The target is a glyoxalase/bleomycin resistance/dioxygenase family protein from Mycolicibacterium.

Target sequence: MNSEPELLAVTIFCANVSRSITFYEALGVQFDDDLHGGVGPVVIGLHPASERWPTTRTAISLTVPDLGLVTAALDALGVPWESVEGLSGKVIRTSDPVGSRVLLAQRV

Starting binder sequence: SLEEEIRRLRRKAKEVEKEGMKRMEEEGIVANIILIVSPGESLSESVRKIANEFEGNVYVVALDGTIRRVPKEQ

Modelled complex:
Amino acid sequence: MNSEPELLAVTIFCANVSRSITFYEALGVQFDDDLHGGVGPVVIGLHPASERWPTTRTAISLTVPDLGLVTAALDALGVPWESVEGLSGKVIRTSDPVGSRVLLAQRV
Amino acid sequence: SLEEEIRRLRRKAKEVEKEGMKRMEEEGIVANIILIVSPGESLSESVRKIANEFEGNVYVVALDGTIRRVPKEQ
């Protein structure tokens, strides 16, 4: 039993929701009609930005089942990425449409 | 089953998110990111790290409906 809070969901405020959907779908996230999609045990929710909800810029680290499929999808979208040296093997770095840093590693 | 429990928690998180945003909007709160967490007296280390790496206003909404602004660490 864990008495400390666990992260369950994150709301990301997007300058362009359609572009953010396309980006996170390239990472393997599947969004429902409410624009919520699972990333492991955590839910990511997309919402339009406004003065009350300014764009979200953060750092995200994910594992994906097939890093090669992700880099191919990013290439097809024209989204730049770069390889970085990781402690546990190959890691790539990219950015979401609002400038959030995204690190991706191959899930074992 | 574990799958049923995960789906239940995700549905609850969506409900809390929507109600929390409605309350924050009514109070005039500006938030750059909202973190939905399980109930607890303190924020986990991972939630604090996210808040400290993020520029802007970080709000946490717990499943019990509690809304807290996460202060930046000095």
């Amino acid at each position: 039993m864990n008495s400390e809070p666990e992260l369950l969901a994150v709301t990301i405020f997007c300058a362009n929701v359609s572009r953010s959907i396309t980006f996170y779908e390239a990472l393997g996230v599947q969004f429902d009609d409410d624009l919520h999609g699972g990333v492991g045990p955590v839910v990511i929710g997309l919402h339009p930005a406004s003065e009350r909800w300014p764009t979200t810029r953060t750092a995200i680290s994910l594992t994906v089942p097939d890093l090669g499929l992700v880099t191919a999808a990013l290439d097809a979208l024209g989204v730049p990425w770069e390889s970085v040296e990781g402690l546990s093997g190959k890691v790539i770095r990219t950015s979401d449409p609002v400038g959030s840093r995204v690190l991706l590693a191959q899930r074992v | 089953s574990l799958e049923e429990e995960i789906r239940r928690l995700r549905r609850k998180a969506k409900e809390v998110e929507k109600e929390g945003m409605k309350r924050m909007e009514e109070e005039g709160i500006v938030a750059n990111i909202i973190l939905i967490v399980s109930p607890g007296e303190s924020l986990s280390e991972s939630v604090r790290k996210i808040a400290n790496e993020f520029e802007g206003n970080v709000y946490v909404v717990a499943l019990d409906g509690t809304i807290r602004r996460v202060p930046k660490e000095q």

All structures and binding outcomes here are computed predictions, with no experimental measurement behind them.

The first variant changes Met21 to Trp in the binder's first helix. The starting design, which serves as the parent, cannot be placed reliably on the target, so Met21 has no known partners. The replacement is a predicted loss for binding. The variant's placement is also uncertain, leaving no contacts to explain the result.

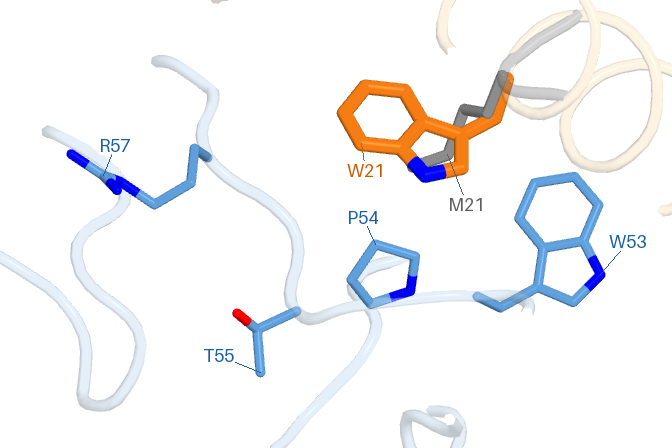
Met21 to Trp near target Trp53, Pro54, Thr55 and Arg57, with the parent overlaid on the variant's pose, the old side chain gray, the new one orange and target residues blue. In every panel, a dashed line is a polar contact in that particular model; a bond that most other predictions lack is treated as absent in the text.

Lys18 to Glu reverses a charge on the same helix, again with no contacts to go by. Modelled binding shows a loss relative to the parent. The pose remains unsettled, so the charge cannot be tied to any target residue.

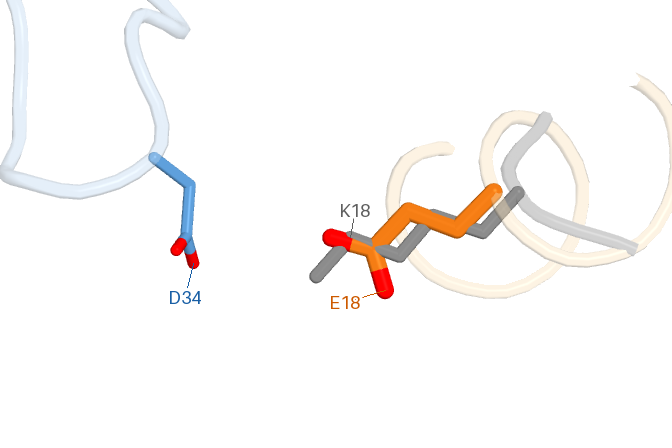
Lys18 to Glu, with target Asp34.

Ser44 to Tyr puts an aromatic ring in a binder loop whose partners are undefined. With this replacement, predicted binding appears essentially unaffected. No dependable pose emerges, and the parent is kept.

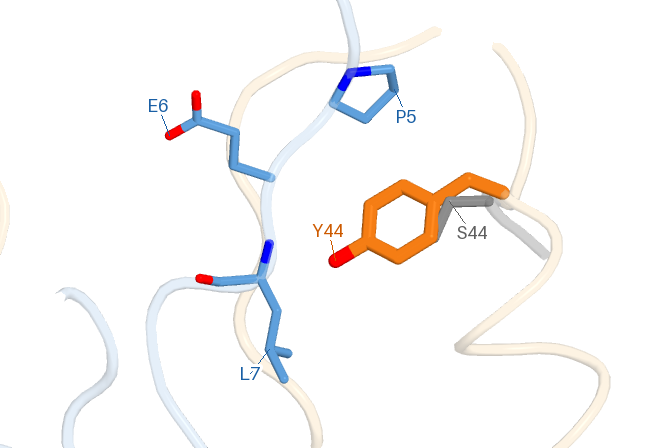
Ser44 to Tyr, with target Pro5, Glu6 and Leu7.

Glu73 to Arg reverses a charge near the binder's C-terminus, where no contact is established. The computed affinity is roughly conserved. Docking is still uncertain, and the replacement is dropped.

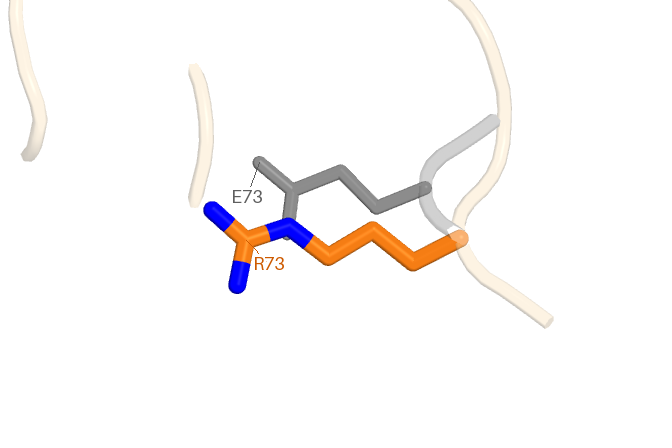
Glu73 to Arg, with no target residue close enough to draw.

One variant combines Met21 to Gln, Ala31 to Met in a loop, and Ile36 to Arg in the binder's first strand, all without assignable partners. It is predicted to associate less readily than the parent. It has no trustworthy pose either, and the loss cannot be pinned on one replacement.

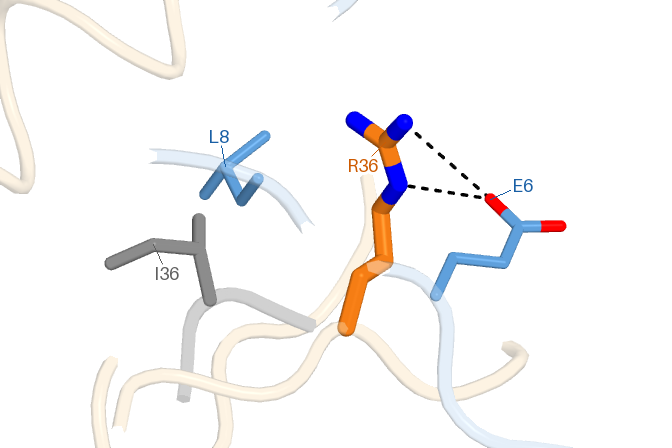
Ile36 to Arg near target Glu6 and Leu8, with the parent overlaid on the variant's pose.

Glu25 to Thr shortens and neutralizes a first-helix side chain of unknown contacts. The prediction places it below the parent. With neither complex well defined, the cause stays open.

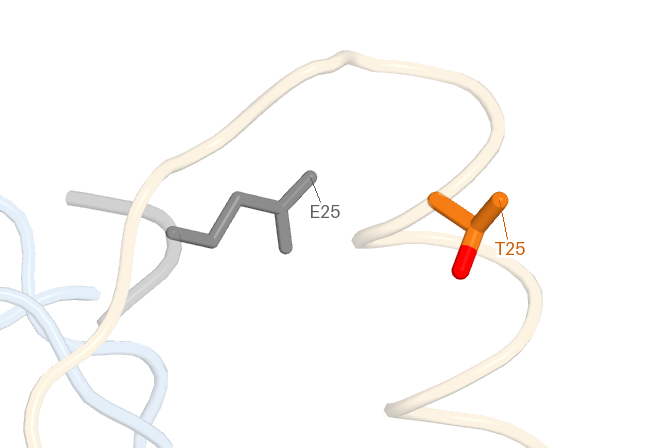
Glu25 to Thr, with the parent overlaid on the variant's pose and no target residue close enough to draw.

Lys12 to Arg in the first helix, Pro39 to Glu in a loop and Val47 to Ile in the second helix come together, again without known contacts. The combination is a predicted gain for binding and becomes the parent. The binder now has a definite pose, in which its Glu39 rests against target Pro5, while Arg12 and Ile47 make no persistent contact. Removing proline may free the loop, or the helix replacements may steady the fold, but their contributions cannot be separated.

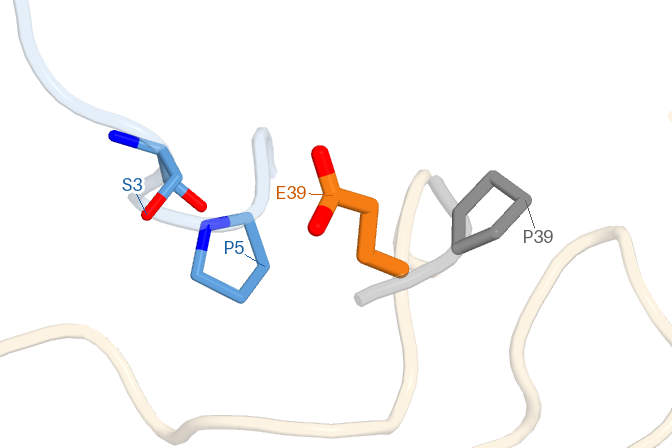
Pro39 to Glu, with target Ser3 and Pro5.

Ile50 to Ala trims a second-helix residue that has no lasting contact with the target. Modelled binding shows a gain over the parent, and Ala50 is carried forward. Alanine makes no steady contact either, and binder Glu17 stops packing against target Thr11. The contacts do not explain the gain, though alanine's preference for helices or relief of internal crowding might.

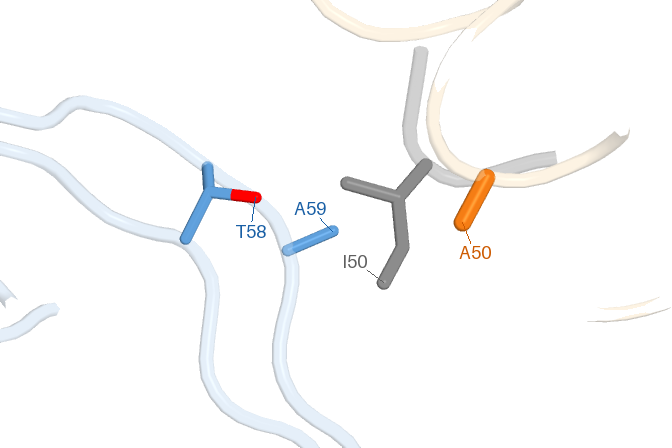
Ile50 to Ala, with target Thr58 and Ala59.

Glu39 to Asp, Glu45 to Ser and Leu63 to His are made together. In this parent neither glutamate holds a steady contact, while Leu63, in a loop, packs against target Leu8. Predicted binding appears diminished. His63 lets go of Leu8, and Asp39 and Ser45 find no partner, although binder Ser38 gains a hydrogen bond to the backbone of target Pro5. The lost leucine pairing is a plausible cause, but it is not isolated.

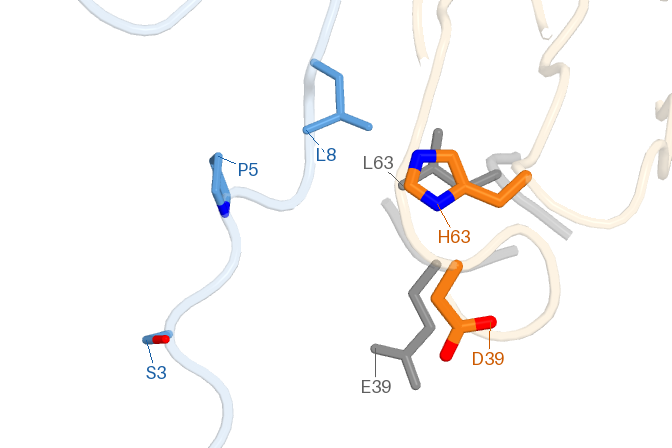
Leu63 to His and Glu39 to Asp, with target Ser3, Pro5 and Leu8.

Glu39 to Ile makes that unengaged loop residue hydrophobic. The computed affinity is compromised, even though Ile39 packs against target Ser3 and Pro5. A branched, nonpolar side chain may suit this loop poorly, and an added contact need not improve a design.

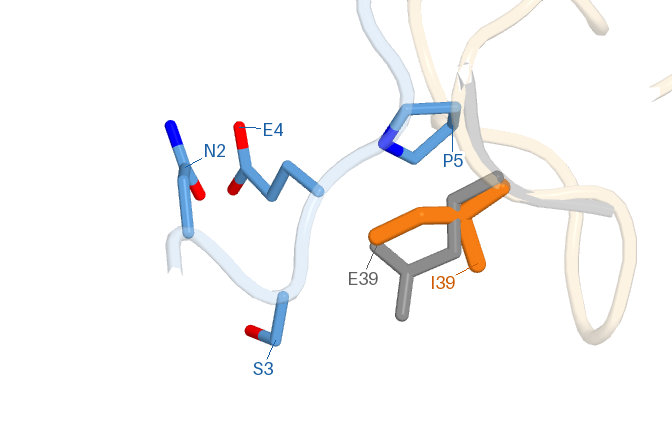
Glu39 to Ile, with target Asn2, Ser3, Glu4 and Pro5.

Glu39 to Asp, now alone, shortens the same unengaged side chain while keeping its charge. This variant is expected to associate about as readily as the parent, which is retained. Asp39 only grazes target Pro5, and binder Glu25 loses its packing on target Arg52. Either acid seems acceptable here, which shifts suspicion for the earlier combined loss toward positions 45 and 63.

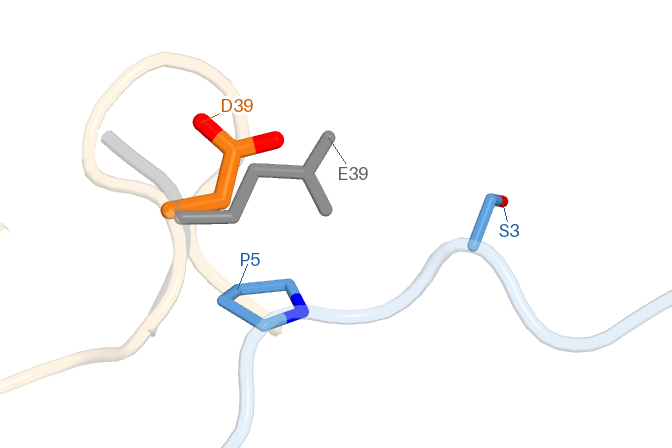
Glu39 to Asp, with target Ser3 and Pro5.

Phe54 to Ala removes a ring that lies against target Thr56 and Thr58, in the loop after the binder's second helix. The prediction places it far above the parent, and it becomes the new parent. Ala54 merely brushes target Arg57 and Thr58, but packing appears elsewhere: binder Glu17 on target Thr11, binder Ile47 on target Pro5, and binder Glu53 on target Ala59. The ring probably acted as a wedge, and removing it lets the wider surfaces settle together.

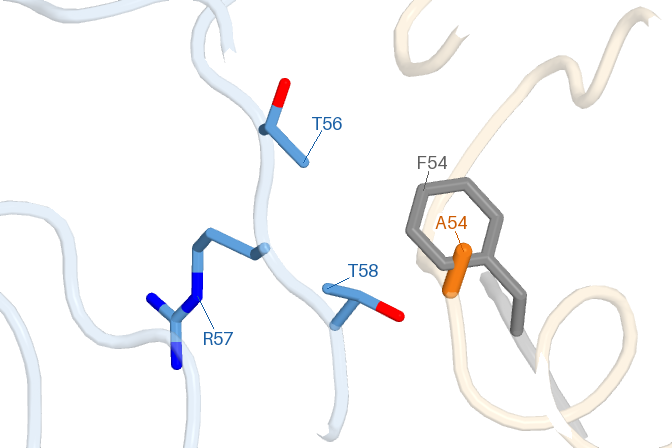
Phe54 to Ala, with target Thr56, Arg57 and Thr58.

Lys14 to Arg alters a first-helix residue that forms salt bridges with target Asp32 and Asp34 and packs against target Asp34 and His36. The replacement is predicted to be about binding-neutral and is not adopted. Arg14 keeps the Asp32 bridge and the His36 packing but gives up Asp34. Positive charge beside this acidic patch may matter more than the exact shape carrying it.

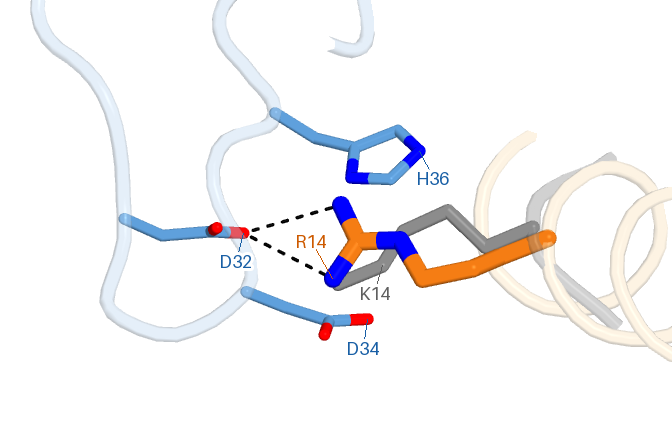
Lys14 to Arg, with target Asp32, Asp34 and His36.

Ala31 to Pro changes a loop residue that shares a backbone hydrogen bond with target Arg52 and packs on target Trp53. Modelled binding shows a loss relative to the parent. Pro31 still touches Trp53, but the hydrogen bond disappears, as do binder Met24's packing on Trp53 and binder Glu53's salt bridge with target Arg101. Proline has no amide hydrogen to donate and restricts the backbone, and either property could disturb this pairing.

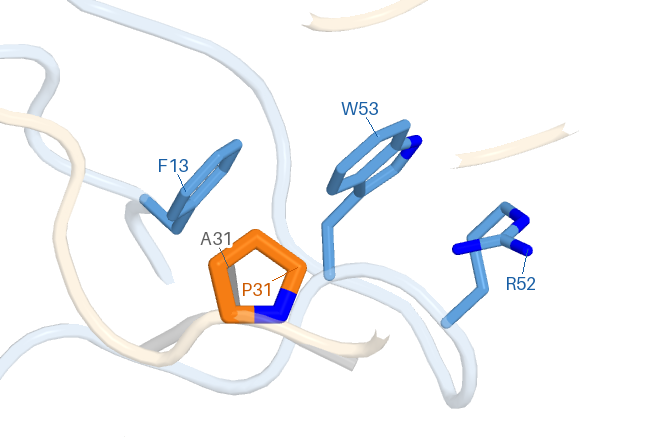
Ala31 to Pro, with target Phe13, Arg52 and Trp53.

Val37 to Leu enlarges a first-strand residue that packs against target Leu7. Predicted binding appears little affected, and valine stays. Leu37 reaches target Pro5 as well as Leu7, while binder Ile47 loses Pro5, so one hydrophobic contact seems simply to replace another.

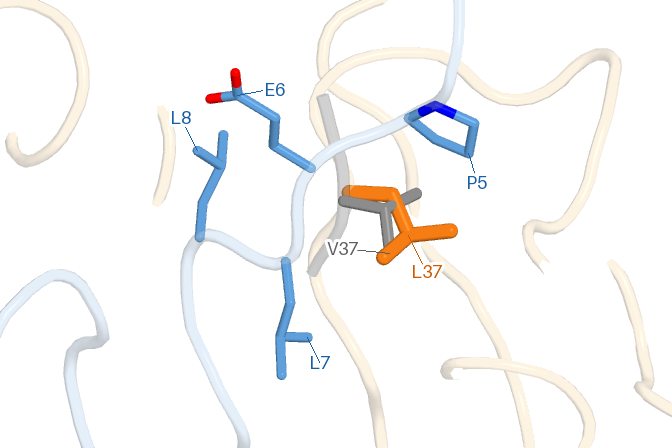
Val37 to Leu, with target Pro5, Glu6, Leu7 and Leu8.

Lys18 to Asn, Val30 to Leu and Leu63 to Gln form the next variant. In the parent, Lys18 just reaches target Asp34, the loop residue Val30 packs on target Arg52 and Pro54, and Leu63 meets target Leu8. Together the replacements compromise the computed affinity. Leu30 and Gln63 keep those partners, but Asn18 has none, and binder Glu53 loses its salt bridge with target Arg101. Less positive charge near Asp34 or a polar group against Leu8 could contribute, though neither is tested alone.

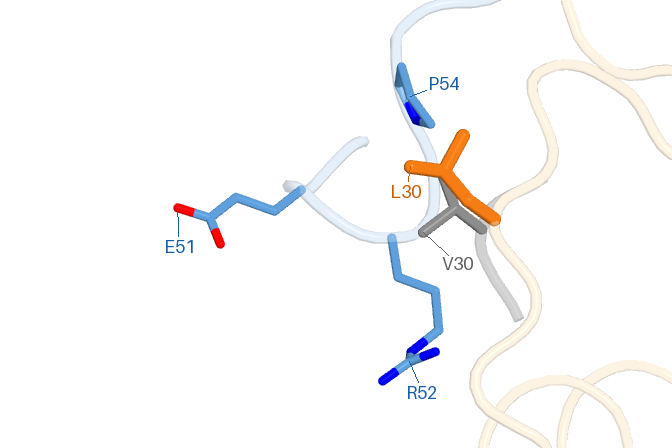
Val30 to Leu, with target Glu51, Arg52 and Pro54.

Glu17 to His replaces a first-helix residue that hydrogen-bonds to target Thr11 and His36 and also packs on Thr11. The variant is predicted to associate less readily than the parent. His17 keeps the Thr11 interactions but not the bond to His36. Binder Lys14 also loses its bridge to target Asp34, while binder Ala13 gains packing on target Leu8. A flexible carboxylate probably links the threonine and histidine more easily than a rigid ring can.

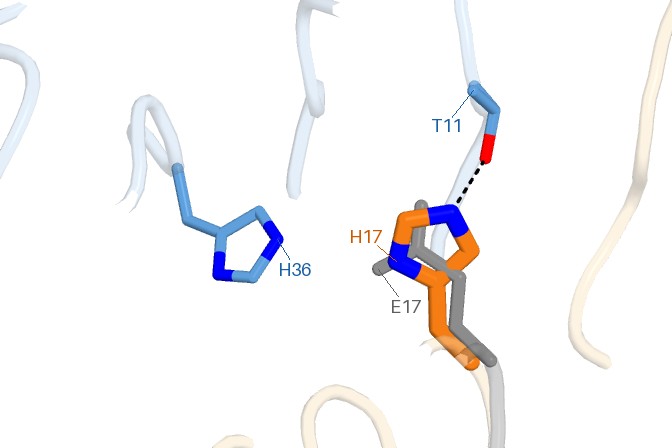
Glu17 to His, with target Thr11 and His36.

Ala50 to Ile restores the original side chain where alanine now lightly touches target Thr58. The prediction places it above the parent, and it is kept. The backbones of binder Ile50 and Ala54 both gain hydrogen bonds to Thr58, although binder Val37 and Glu39 lose their packing on target Leu7 and Pro5, respectively. Alanine was favored here while Phe54 was present, so the preference depends on context. Perhaps isoleucine can support the helix end against the target only once the nearby ring is gone.

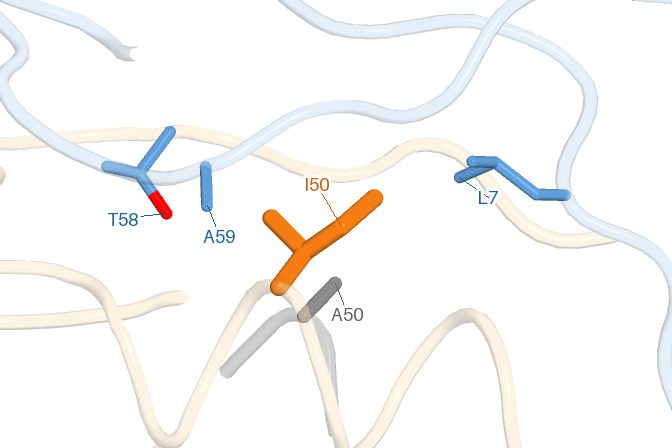
Ala50 to Ile, with target Leu7, Thr58 and Ala59.

Glu55 to Gln neutralizes a loop residue that holds target Arg57 through a salt bridge, packing and a backbone-to-backbone hydrogen bond. The replacement is a large predicted loss for binding. The variant can no longer be placed confidently on the target. Because glutamine is nearly the same size and has the same backbone, the missing negative charge is the likely cause.

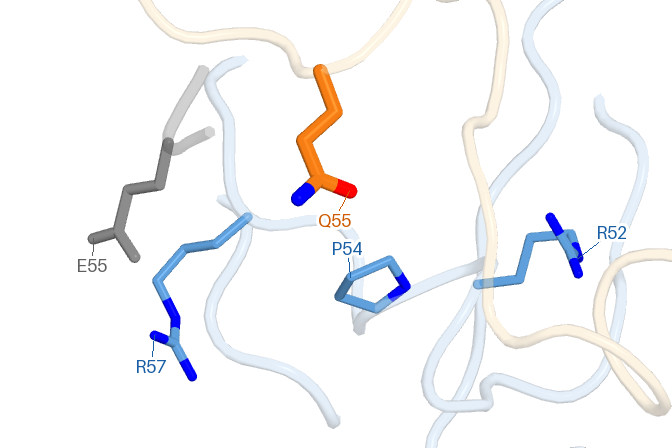
Glu55 to Gln near target Arg52, Pro54 and Arg57, with the variant overlaid on the parent's pose.

The best design overall is the parent with Ile50 restored. It differs from the start by Lys12 to Arg, Pro39 to Glu, Val47 to Ile and Phe54 to Ala, and it has far better predicted binding and a confidently modelled interface.

Final binder sequence: SLEEEIRRLRRRAKEVEKEGMKRMEEEGIVANIILIVSEGESLSESIRKIANEAEGNVYVVALDGTIRRVPKEQ

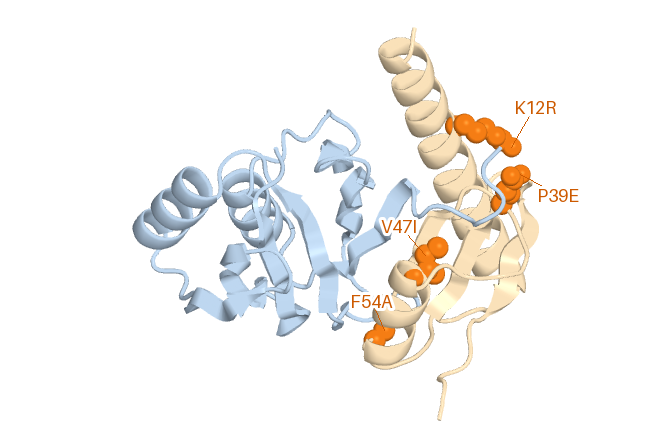
The whole final complex, with the target pale blue, the binder pale orange and side chains that differ from the start as orange spheres.

For this target, the predictions favor a binder that lays a strand along target residues 6 to 11. Binder Ile34, Ile36 and Ser38 supply backbone hydrogen bonds, while Ile33, Leu35, Ile47 and Leu63 provide nonpolar packing around target Leu7, Leu8 and Val10. Nearby, binder Met21, Met24, Glu25 and Ala31 gather around target Trp53, and Val30 meets target Arg52 and Pro54. These preferences rest mostly on modelled contacts, since few were tested singly in a well-defined complex.

Around that core, the predictions favor matched polar groups: glutamate at binder position 55 for target Arg57, glutamate at 17 for target Thr11 and His36, and lysine or arginine at 14 for the acidic patch at target Asp32. Binder Glu53 adds a modelled salt bridge to target Arg101. Position 54 does best small, with isoleucine at 50 once it is, while position 39 accepts either acid and position 37 either valine or leucine. The predictions argue against neutralizing Glu55, a bulky ring at 54, proline at 31, histidine at 17 and isoleucine at 39, and more tentatively against polar residues at 63.